# Editing a helical minibinder against a YutG/PgpA domain protein

A tyrosine projecting from one helix of the target, a YutG/PgpA domain-containing protein, marked the binding site. A threonine and a glycine lay just before it on that helix and a lysine just after, while a neighbouring helix ended in a second tyrosine and a polar loop. The starting minibinder, 70 residues long, laid its second and third helices across these features.

Target sequence: MINMNKKLKMSELEQKARELLEERGVTLKDIAELVYYLQSNYHENLSLEDCLYNVDRVLEKREVQNAILTGIQLDKLAEKKMLEEPLQKTIETDEGLYGVDEIIAFSIVNVYGSIGFTNYGYIDKQKPGILKRLNDKSTGECHTFLDDIVGAIAAAASSRLAHSAVHE

Starting design: QSPNEILMEELVAEVRAEFEELKKQGEVSKKSSGKIMHRVYYRLEEYFADDLDIAVDFLEAVNKIIKEFQ

Predicted structure:
């Protein structure tokens, strides 16, 4: 007589990943604005809500959630001087030949192939919106991983949106 | 200049020519730009899947053209 519908619940991993982004000063709206930057010039009636929907779909992927947890944890440990050398110096200075932060970003865009990698490379070069702020070294904050992760989420959501438009 | 750079420049010139023709016809819009971008995405995958630097340069050049015509 009474049917109890179980609520679909966001996994603990997804919930933590979303909380960590916010804690580090990155809102989902900030990421959606990057998606809009990438796509708005060739999509009629593209809204920020459409962009946010696609960001949400990217954040539902376990590999994305793990990339966020891993990268933010390493950034935070570097800020606190809690990593062993030589890793501490490498992450703290955003050392160019490190490359692991880029590999984590590629894990986010990988399923979107050439479109995903190209959108990531493009937005990383342009550094619009929140990415400009995350690249400001004067704050004393460490965003070695966060910068790449945010750019990759935006590129993945953008590539997802572009795929949907092709099938219209 | 590498073969991929030459090809990319030729494809960029083709994109520009498409926009010039759309302009002559009064048909530049987000919709027509979207149709061109659809082909650009297929060309990225077809020709530049293994050359990310060229792929990014191609996308950048195309986006500059879109902005010029809007």
């Amino acid at each position: 007589m009474i049917n109890m519908n179980k609520k679909l619940k966001m996994s603990e991993l997804e919930q933590k990943a979303r909380e960590l982004l916010e804690e580090r000063g990155v809102t989902l709206k900030d990421i959606a604005e990057l998606v809009y930057y990438l796509q708005s010039n060739y999509h009629e009636n593209l809204s920020l809500e459409d962009c946010l929907y696609n960001v949400d779909r990217v954040l539902e992927k376990r590999e994305v959630q793990n990339a966020i947890l891993t990268g933010i944890q390493l950034d935070k440990l570097a800020e606190k001087k809690m990593l062993e050398e030589p890793l501490q110096k490498t992450i703290e200075t955003d050392e160019g030949l490190y490359g692991v932060d880029e590999i984590i970003a590629f894990s986010i865009v990988n399923v979107y192939g050439s479109i995903g990698f190209t959108n990531y490379g493009y937005i990383d070069k342009q550094k619009p919106g929140i990415l400009k702020r995350l690249n400001d070294k004067s704050t004393g904050e460490c965003h070695t991983f966060l910068d790449d992760i945010v750019g990759a989420i935006a590129a993945a959501a953008s590539s997802r949106l572009a795929h949907s438009a092709v099938h219209e | 200049q590498s073969p991929n750079e030459i090809l990319m420049e030729e494809l960029v010139a083709e994109v520009r020519a498409e926009f010039e023709e759309l302009k002559k016809q009064g048909e530049v819009s987000k919709k027509s730009s979207g149709k061109i971008m659809h082909r650009v995405y297929y060309r990225l995958e077809e020709y530049f899947a293994d050359d990310l630097d060229i792929a990014v340069d191609f996308l950048e050049a195309v986006n500059k053209i879109i902005k010029e015509f809007q």

All structures and binding outcomes here were computed, and none was measured in an experiment. Each candidate was made from the working design, the best one so far, and compared with it. Edits always refer to binder residues.

## Candidate 1: Y41L

When introduced into the binder, Y41L impaired predicted binding. The binder's Tyr41, on helix 2, had hydrogen-bonded to the target's Gln39 and Tyr42 and rested against its Ile115 and Ala162. Leucine kept only the Ile115 contact, and the binder's Asn63 also lost its hydrogen bond to target Tyr122. A shorter side chain with no hydroxyl apparently could not serve this partly polar surface.

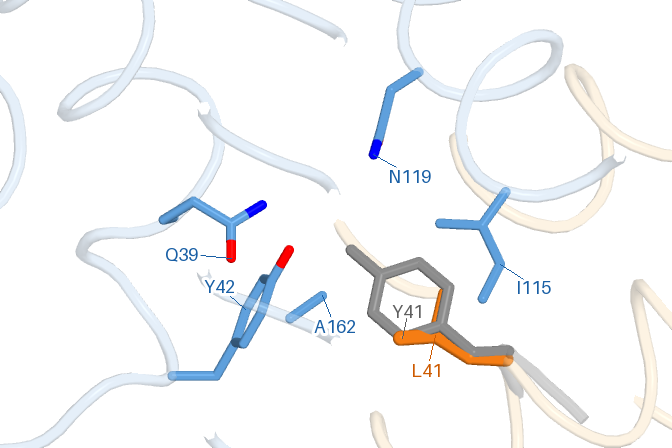
Y41L is shown near target Gln39, Tyr42, Ile115 and Ala162, with the old side chain gray, the new one orange and target residues blue. These views use one predicted model apiece and draw its polar contacts as dashes; the description keeps to bonds found in a majority of the models.

## Candidate 2: L59M

With L59M engineered in, the binder was modelled as an essentially unchanged partner. Methionine, on helix 3, lay against the target's Thr118 and Tyr122 as leucine had, suggesting that either medium-sized hydrophobic side chain could fit. The binder's Asn63 lost its hydrogen bond to Tyr122 and its Val56 lost some packing, with little net effect. Leu59 was retained.

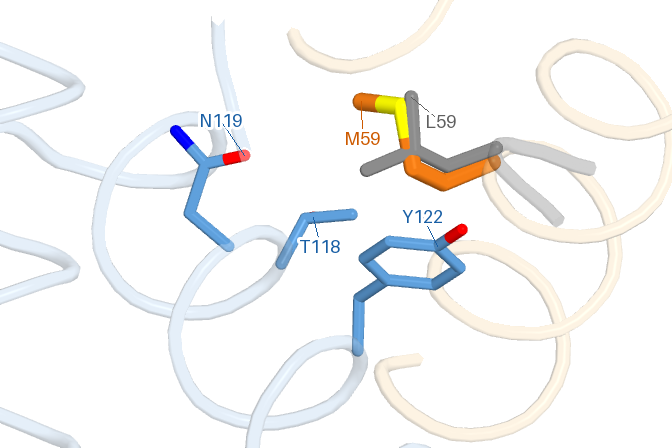
L59M is shown beside target Thr118, Asn119 and Tyr122.

## Candidate 3: E45D/Y47F

The E45D/Y47F variant had computed binding on par with the working design. On binder helix 2, Glu45 had only grazed the target's Ser114, whereas the shorter aspartate hydrogen-bonded to it. Neither tyrosine nor phenylalanine at position 47 touched the target consistently. The new bond brought the pair no evident benefit, perhaps because water competes well for such polar groups, and neither edit was kept.

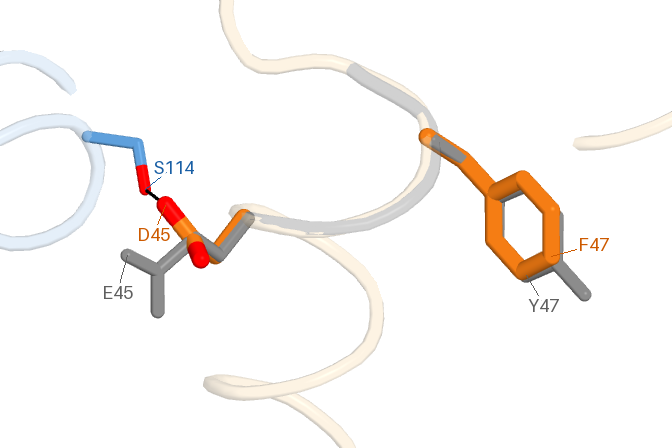
E45D/Y47F is shown with target Ser114.

## Candidate 4: L44M/A49M

For L44M/A49M, the predicted binding call was weaker. Methionine at binder position 44, on helix 2, preserved leucine's contact with the target's Thr118. In the following loop, Met49 settled against target Ser114, which alanine had scarcely reached. These contacts did not explain the setback, and neither edit could be blamed separately.

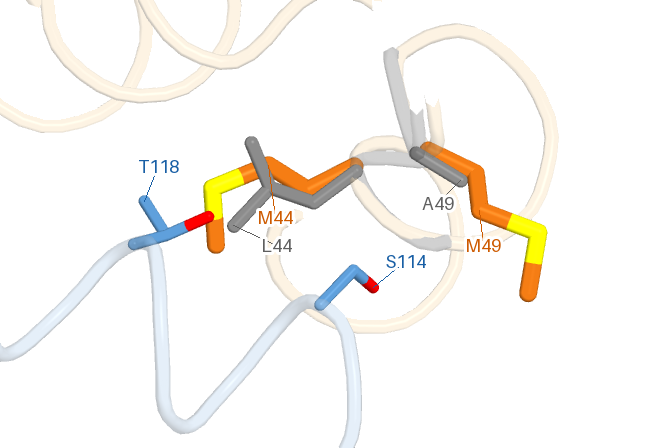
L44M/A49M is shown near target Ser114 and Thr118.

## Candidate 5: L52F/A55L

In short, the prediction for L52F/A55L was far worse. On binder helix 3, Leu52 had leaned on the target's Phe117 and Ala55 on its Thr118. With both enlarged, the binder could no longer be placed reliably on the target. The extra bulk may have held the helices apart, although there were no dependable new contacts to confirm this.

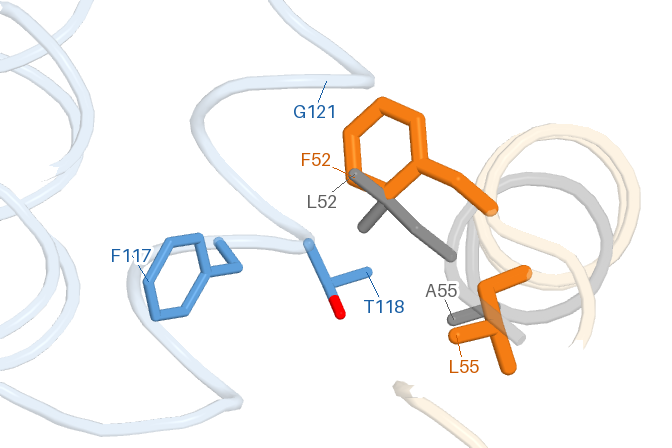
L52F/A55L is shown with target Phe117, Thr118 and Gly121.

## Candidate 6: K30L

K30L was a large predicted setback. The binder's Lys30, on helix 2, had stretched along target Asn41, Tyr42, His43 and Glu44 and hydrogen-bonded to the backbone of Ser40. Leucine touched only Asn41 and Glu44. Lysine's long chain and terminal amine seemed well suited to this helix end, where backbone carbonyls tend to be free to accept a hydrogen bond. Leucine had neither the reach nor the donor.

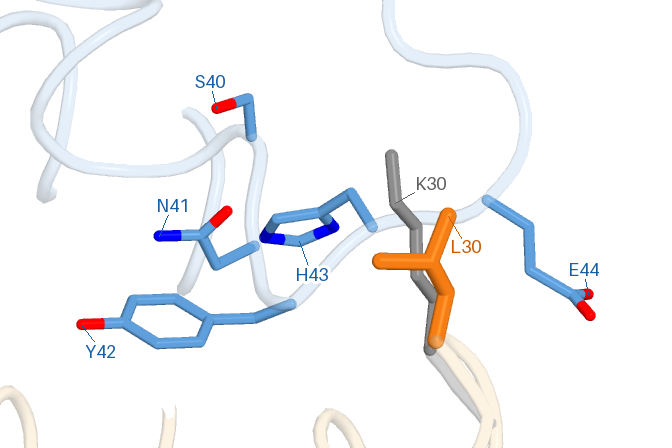
K30L is shown alongside target Ser40, Asn41, Tyr42, His43 and Glu44.

## Candidate 7: L44S/F69I

Introducing L44S/F69I severely impaired modelled binding, leaving no trustworthy arrangement of the complex. The binder's Leu44 had sat against target Thr118, while Phe69, on helix 3, had made no lasting target contact. Serine removed hydrophobic bulk from the interface, but replacing Phe69 might also have disturbed the binder's own packing, so the cause remained open.

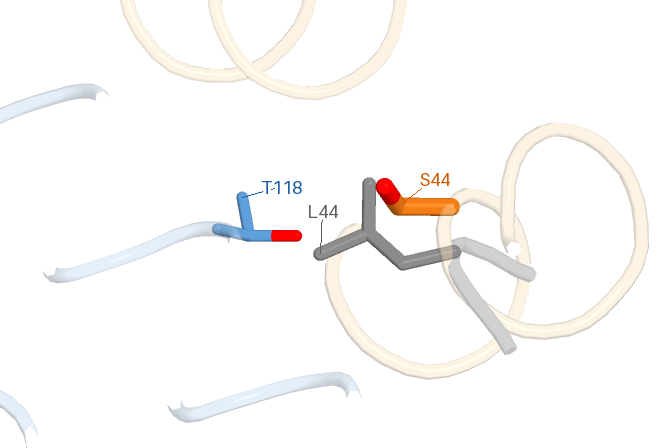
The L44S edit is shown beside target Thr118.

## Candidate 8: E60F

Once E60F was built in, the target was expected to find the binder a looser partner. Glu60, on binder helix 3, had lain against the target's Tyr122, formed a salt bridge with Lys125 and hydrogen-bonded to Gln126. Phenylalanine touched the same residues but could make neither polar interaction. The binder's Asp57 also lost its salt bridge to Lys125, and its Asn63 the bond to Tyr122. Covering this patch appeared to be a poor substitute for matching its charge.

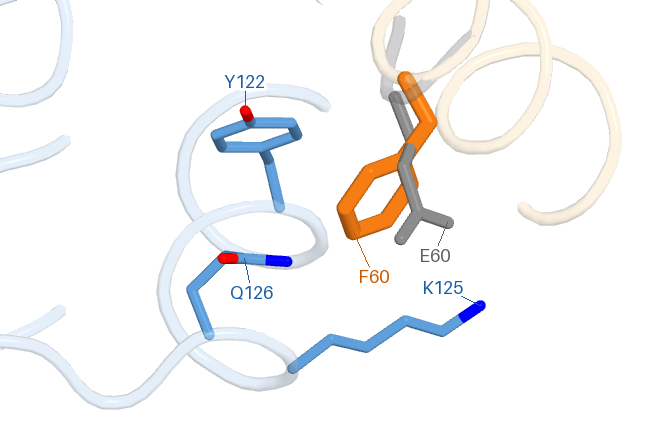
E60F is shown with target Tyr122, Lys125 and Gln126.

## Candidate 9: A55N/E60D

The A55N/E60D variant bound more weakly than the working design in the prediction. The binder's Asn55 still met target Thr118. Its Asp60 kept the Tyr122 contact and the Lys125 salt bridge but, being shorter than glutamate, lost the hydrogen bond to Gln126. Reduced reach at position 60, a larger polar group at 55, or both could have been responsible.

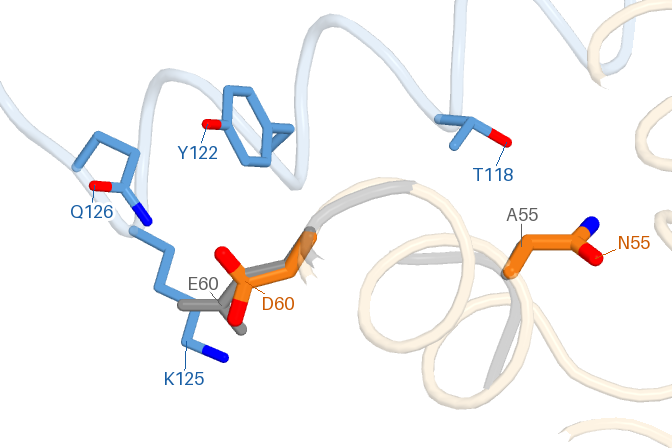
A55N/E60D is shown near target Thr118, Tyr122, Lys125 and Gln126.

## Candidate 10: V56F

The computed call on V56F was much weaker binding, with no convincing placement on the target. Val56, on binder helix 3, had nestled among the target's Thr118, Gly121 and Tyr122. Glycine leaves a shallow hollow on a helix surface, and this one probably accommodated valine far more comfortably than an aromatic ring.

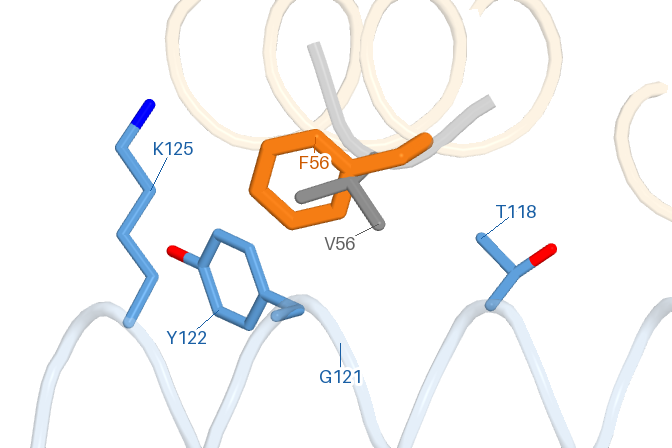
V56F is shown among target Thr118, Gly121, Tyr122 and Lys125.

## Candidate 11: L59M/I66F

In a word, L59M/I66F was predicted to be worse. The binder's Met59 touched target Tyr42 and Tyr122 but not Thr118. Farther along helix 3, Ile66 had contacted Tyr42, whereas phenylalanine met target Asn41. The binder's Lys30 also lost its hydrogen bond to the Ser40 backbone. Because L59M alone had been neutral, suspicion fell on I66F or its combination with methionine.

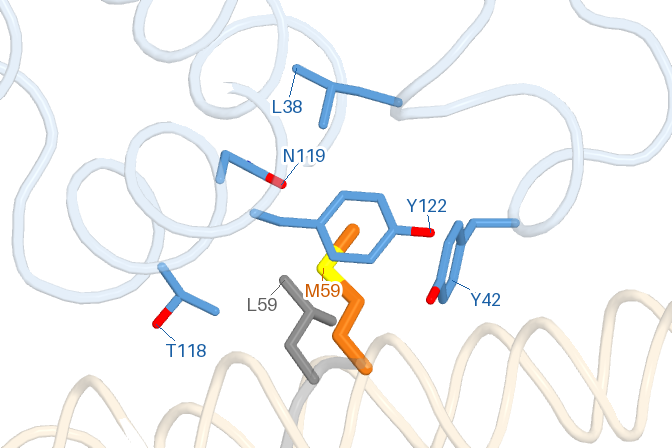
The L59M edit is shown near target Tyr42, Thr118 and Tyr122.

## Candidate 12: K31S

K31S was a predicted improvement. Lys31, on binder helix 2, had rested against Glu44 in the target's loop without forming a salt bridge. Serine kept that contact and added a backbone hydrogen bond, and the neighbouring Lys30 gained a backbone hydrogen bond to Glu44 as well. The smaller side chain may have let the helix settle closer to the loop. K31S entered the working design.

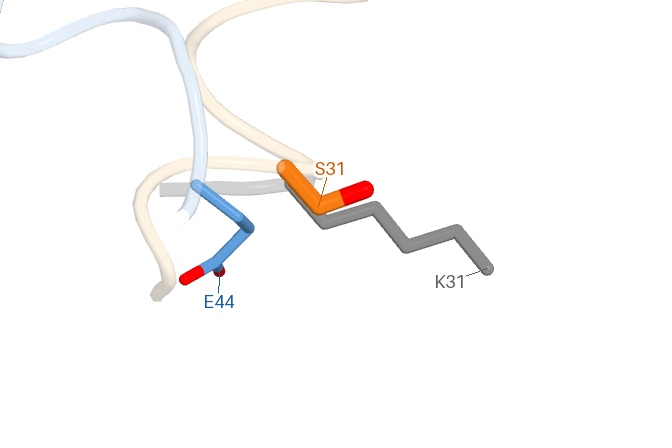
K31S is shown beside target Glu44.

## Candidate 13: S33N/L44I

Added to the binder, S33N/L44I greatly improved predicted binding. In the working design, Ser33 on helix 2 had only brushed the target's Asn41, while the longer asparagine hydrogen-bonded to that residue's backbone. The binder's Leu44 had contacted target Thr118 and made a backbone hydrogen bond to Ser114, but isoleucine only skimmed both.

The new bond at the target's helix end offered a plausible explanation, though neither edit was tested alone. Both joined K31S in the working design.

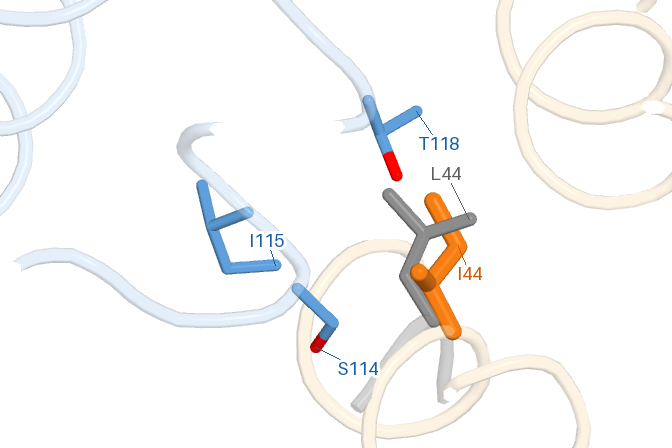
The L44I edit is shown near target Ser114, Ile115 and Thr118.

## Candidate 14: I44A/A55N

With I44A/A55N installed, the binder became a far looser partner in the model. Ala44 lost even isoleucine's light contact with the target. Asn55 stayed against target Thr118, but the binder's Val56 came away from that threonine and its Asn63 lost packing against Tyr122. A new hydrogen bond from binder Tyr41 to target Asn119 did not compensate. Helix 3 seemed to sit less well, through either edit or both.

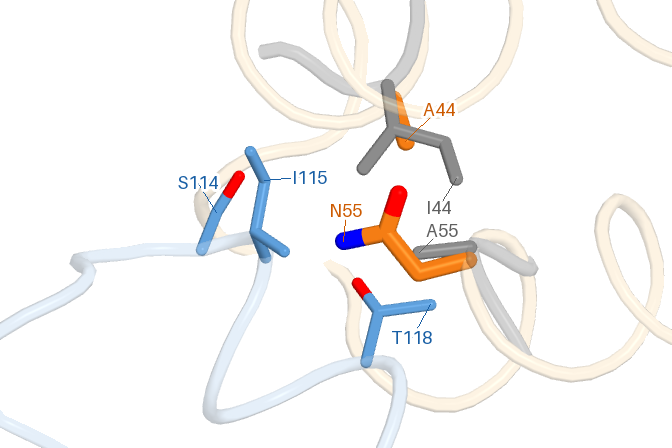
I44A/A55N is shown with target Ser114, Ile115 and Thr118.

## Candidate 15: V56Y/L59W

Computed binding for the V56Y/L59W variant was much weaker than for the working design. Both aromatics retained their predecessors' partners on the target: Thr118 and Tyr122, plus Gly121 for position 56. Around them, however, binder Ala55 lost Thr118, Asp57 lost its Lys125 salt bridge and Glu60 lost Tyr122. The rings probably propped helix 3 away from the surface, consistent with the result for V56F.

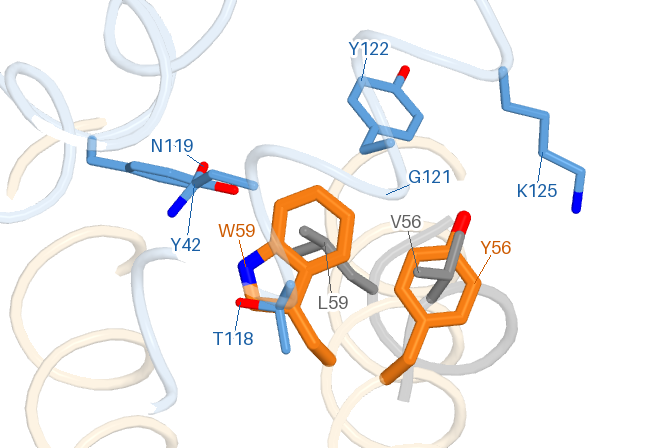
V56Y/L59W is shown near target Thr118, Gly121, Tyr122 and Lys125.

## Candidate 16: A55H

For A55H, predicted binding was called far weaker. Histidine kept alanine's contact with target Thr118 and added a hydrogen bond to it, but the binder's Val56 lost its hold on that residue. This single edit suggested that position 55 had little room to spare, in keeping with the paired candidates that had placed leucine or asparagine there.

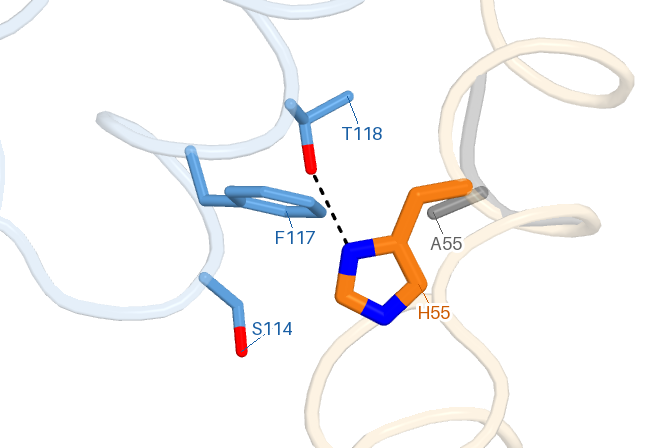
A55H is shown beside target Ser114, Phe117 and Thr118.

## The resulting design

The best design overall was candidate 13, carrying K31S/S33N/L44I. Its interface was modelled with confidence, and its predicted binding was far better than that of the start.

Final design: QSPNEILMEELVAEVRAEFEELKKQGEVSKSSNGKIMHRVYYRIEEYFADDLDIAVDFLEAVNKIIKEFQ

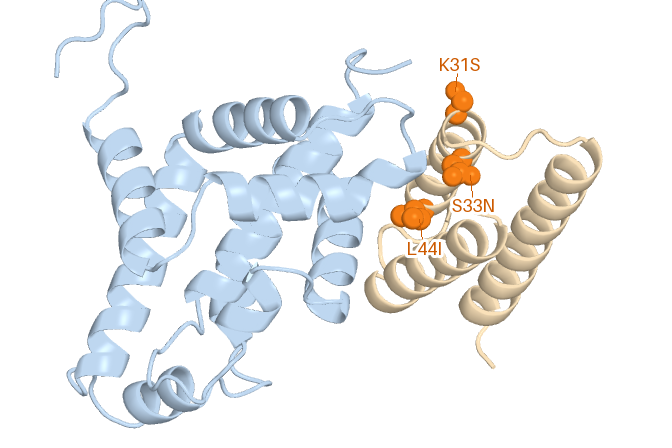
The final complex is shown with the target pale blue, the binder pale orange and the side chains changed from the start as orange spheres.

## What the target wanted from a binder

Along the target's Thr118, Gly121 and Tyr122, the predictions favored a close fit from binder helix 3: alanine at 55, valine at 56, and leucine or methionine at 59. Binder Leu52 covered the nearby Phe106 and Phe117, and Asn63 hydrogen-bonded to Tyr42 and Tyr122. The target's Lys125 was matched by binder Asp57 and Glu60, with glutamate long enough to reach Gln126 too.

At the target's other helix end and loop, from Ser40 to Glu44, the predictions favored backbone hydrogen bonding, supplied by binder Lys30, a small Ser31 and Asn33. The binder's Tyr41 provided both a polar link to target Gln39 and packing against Ile115. Leucine or isoleucine served at binder position 44, with isoleucine's advantage inseparable from S33N.

The predictions argued against enlarging binder positions 55 and 56, and against hydrophobic replacements that removed the polar groups of Lys30, Tyr41 or Glu60. Small residues at 44 and phenylalanine at 66 also fared poorly, though only in paired edits. An added hydrogen bond was no guarantee of better predicted binding, especially when neighbouring packing was lost.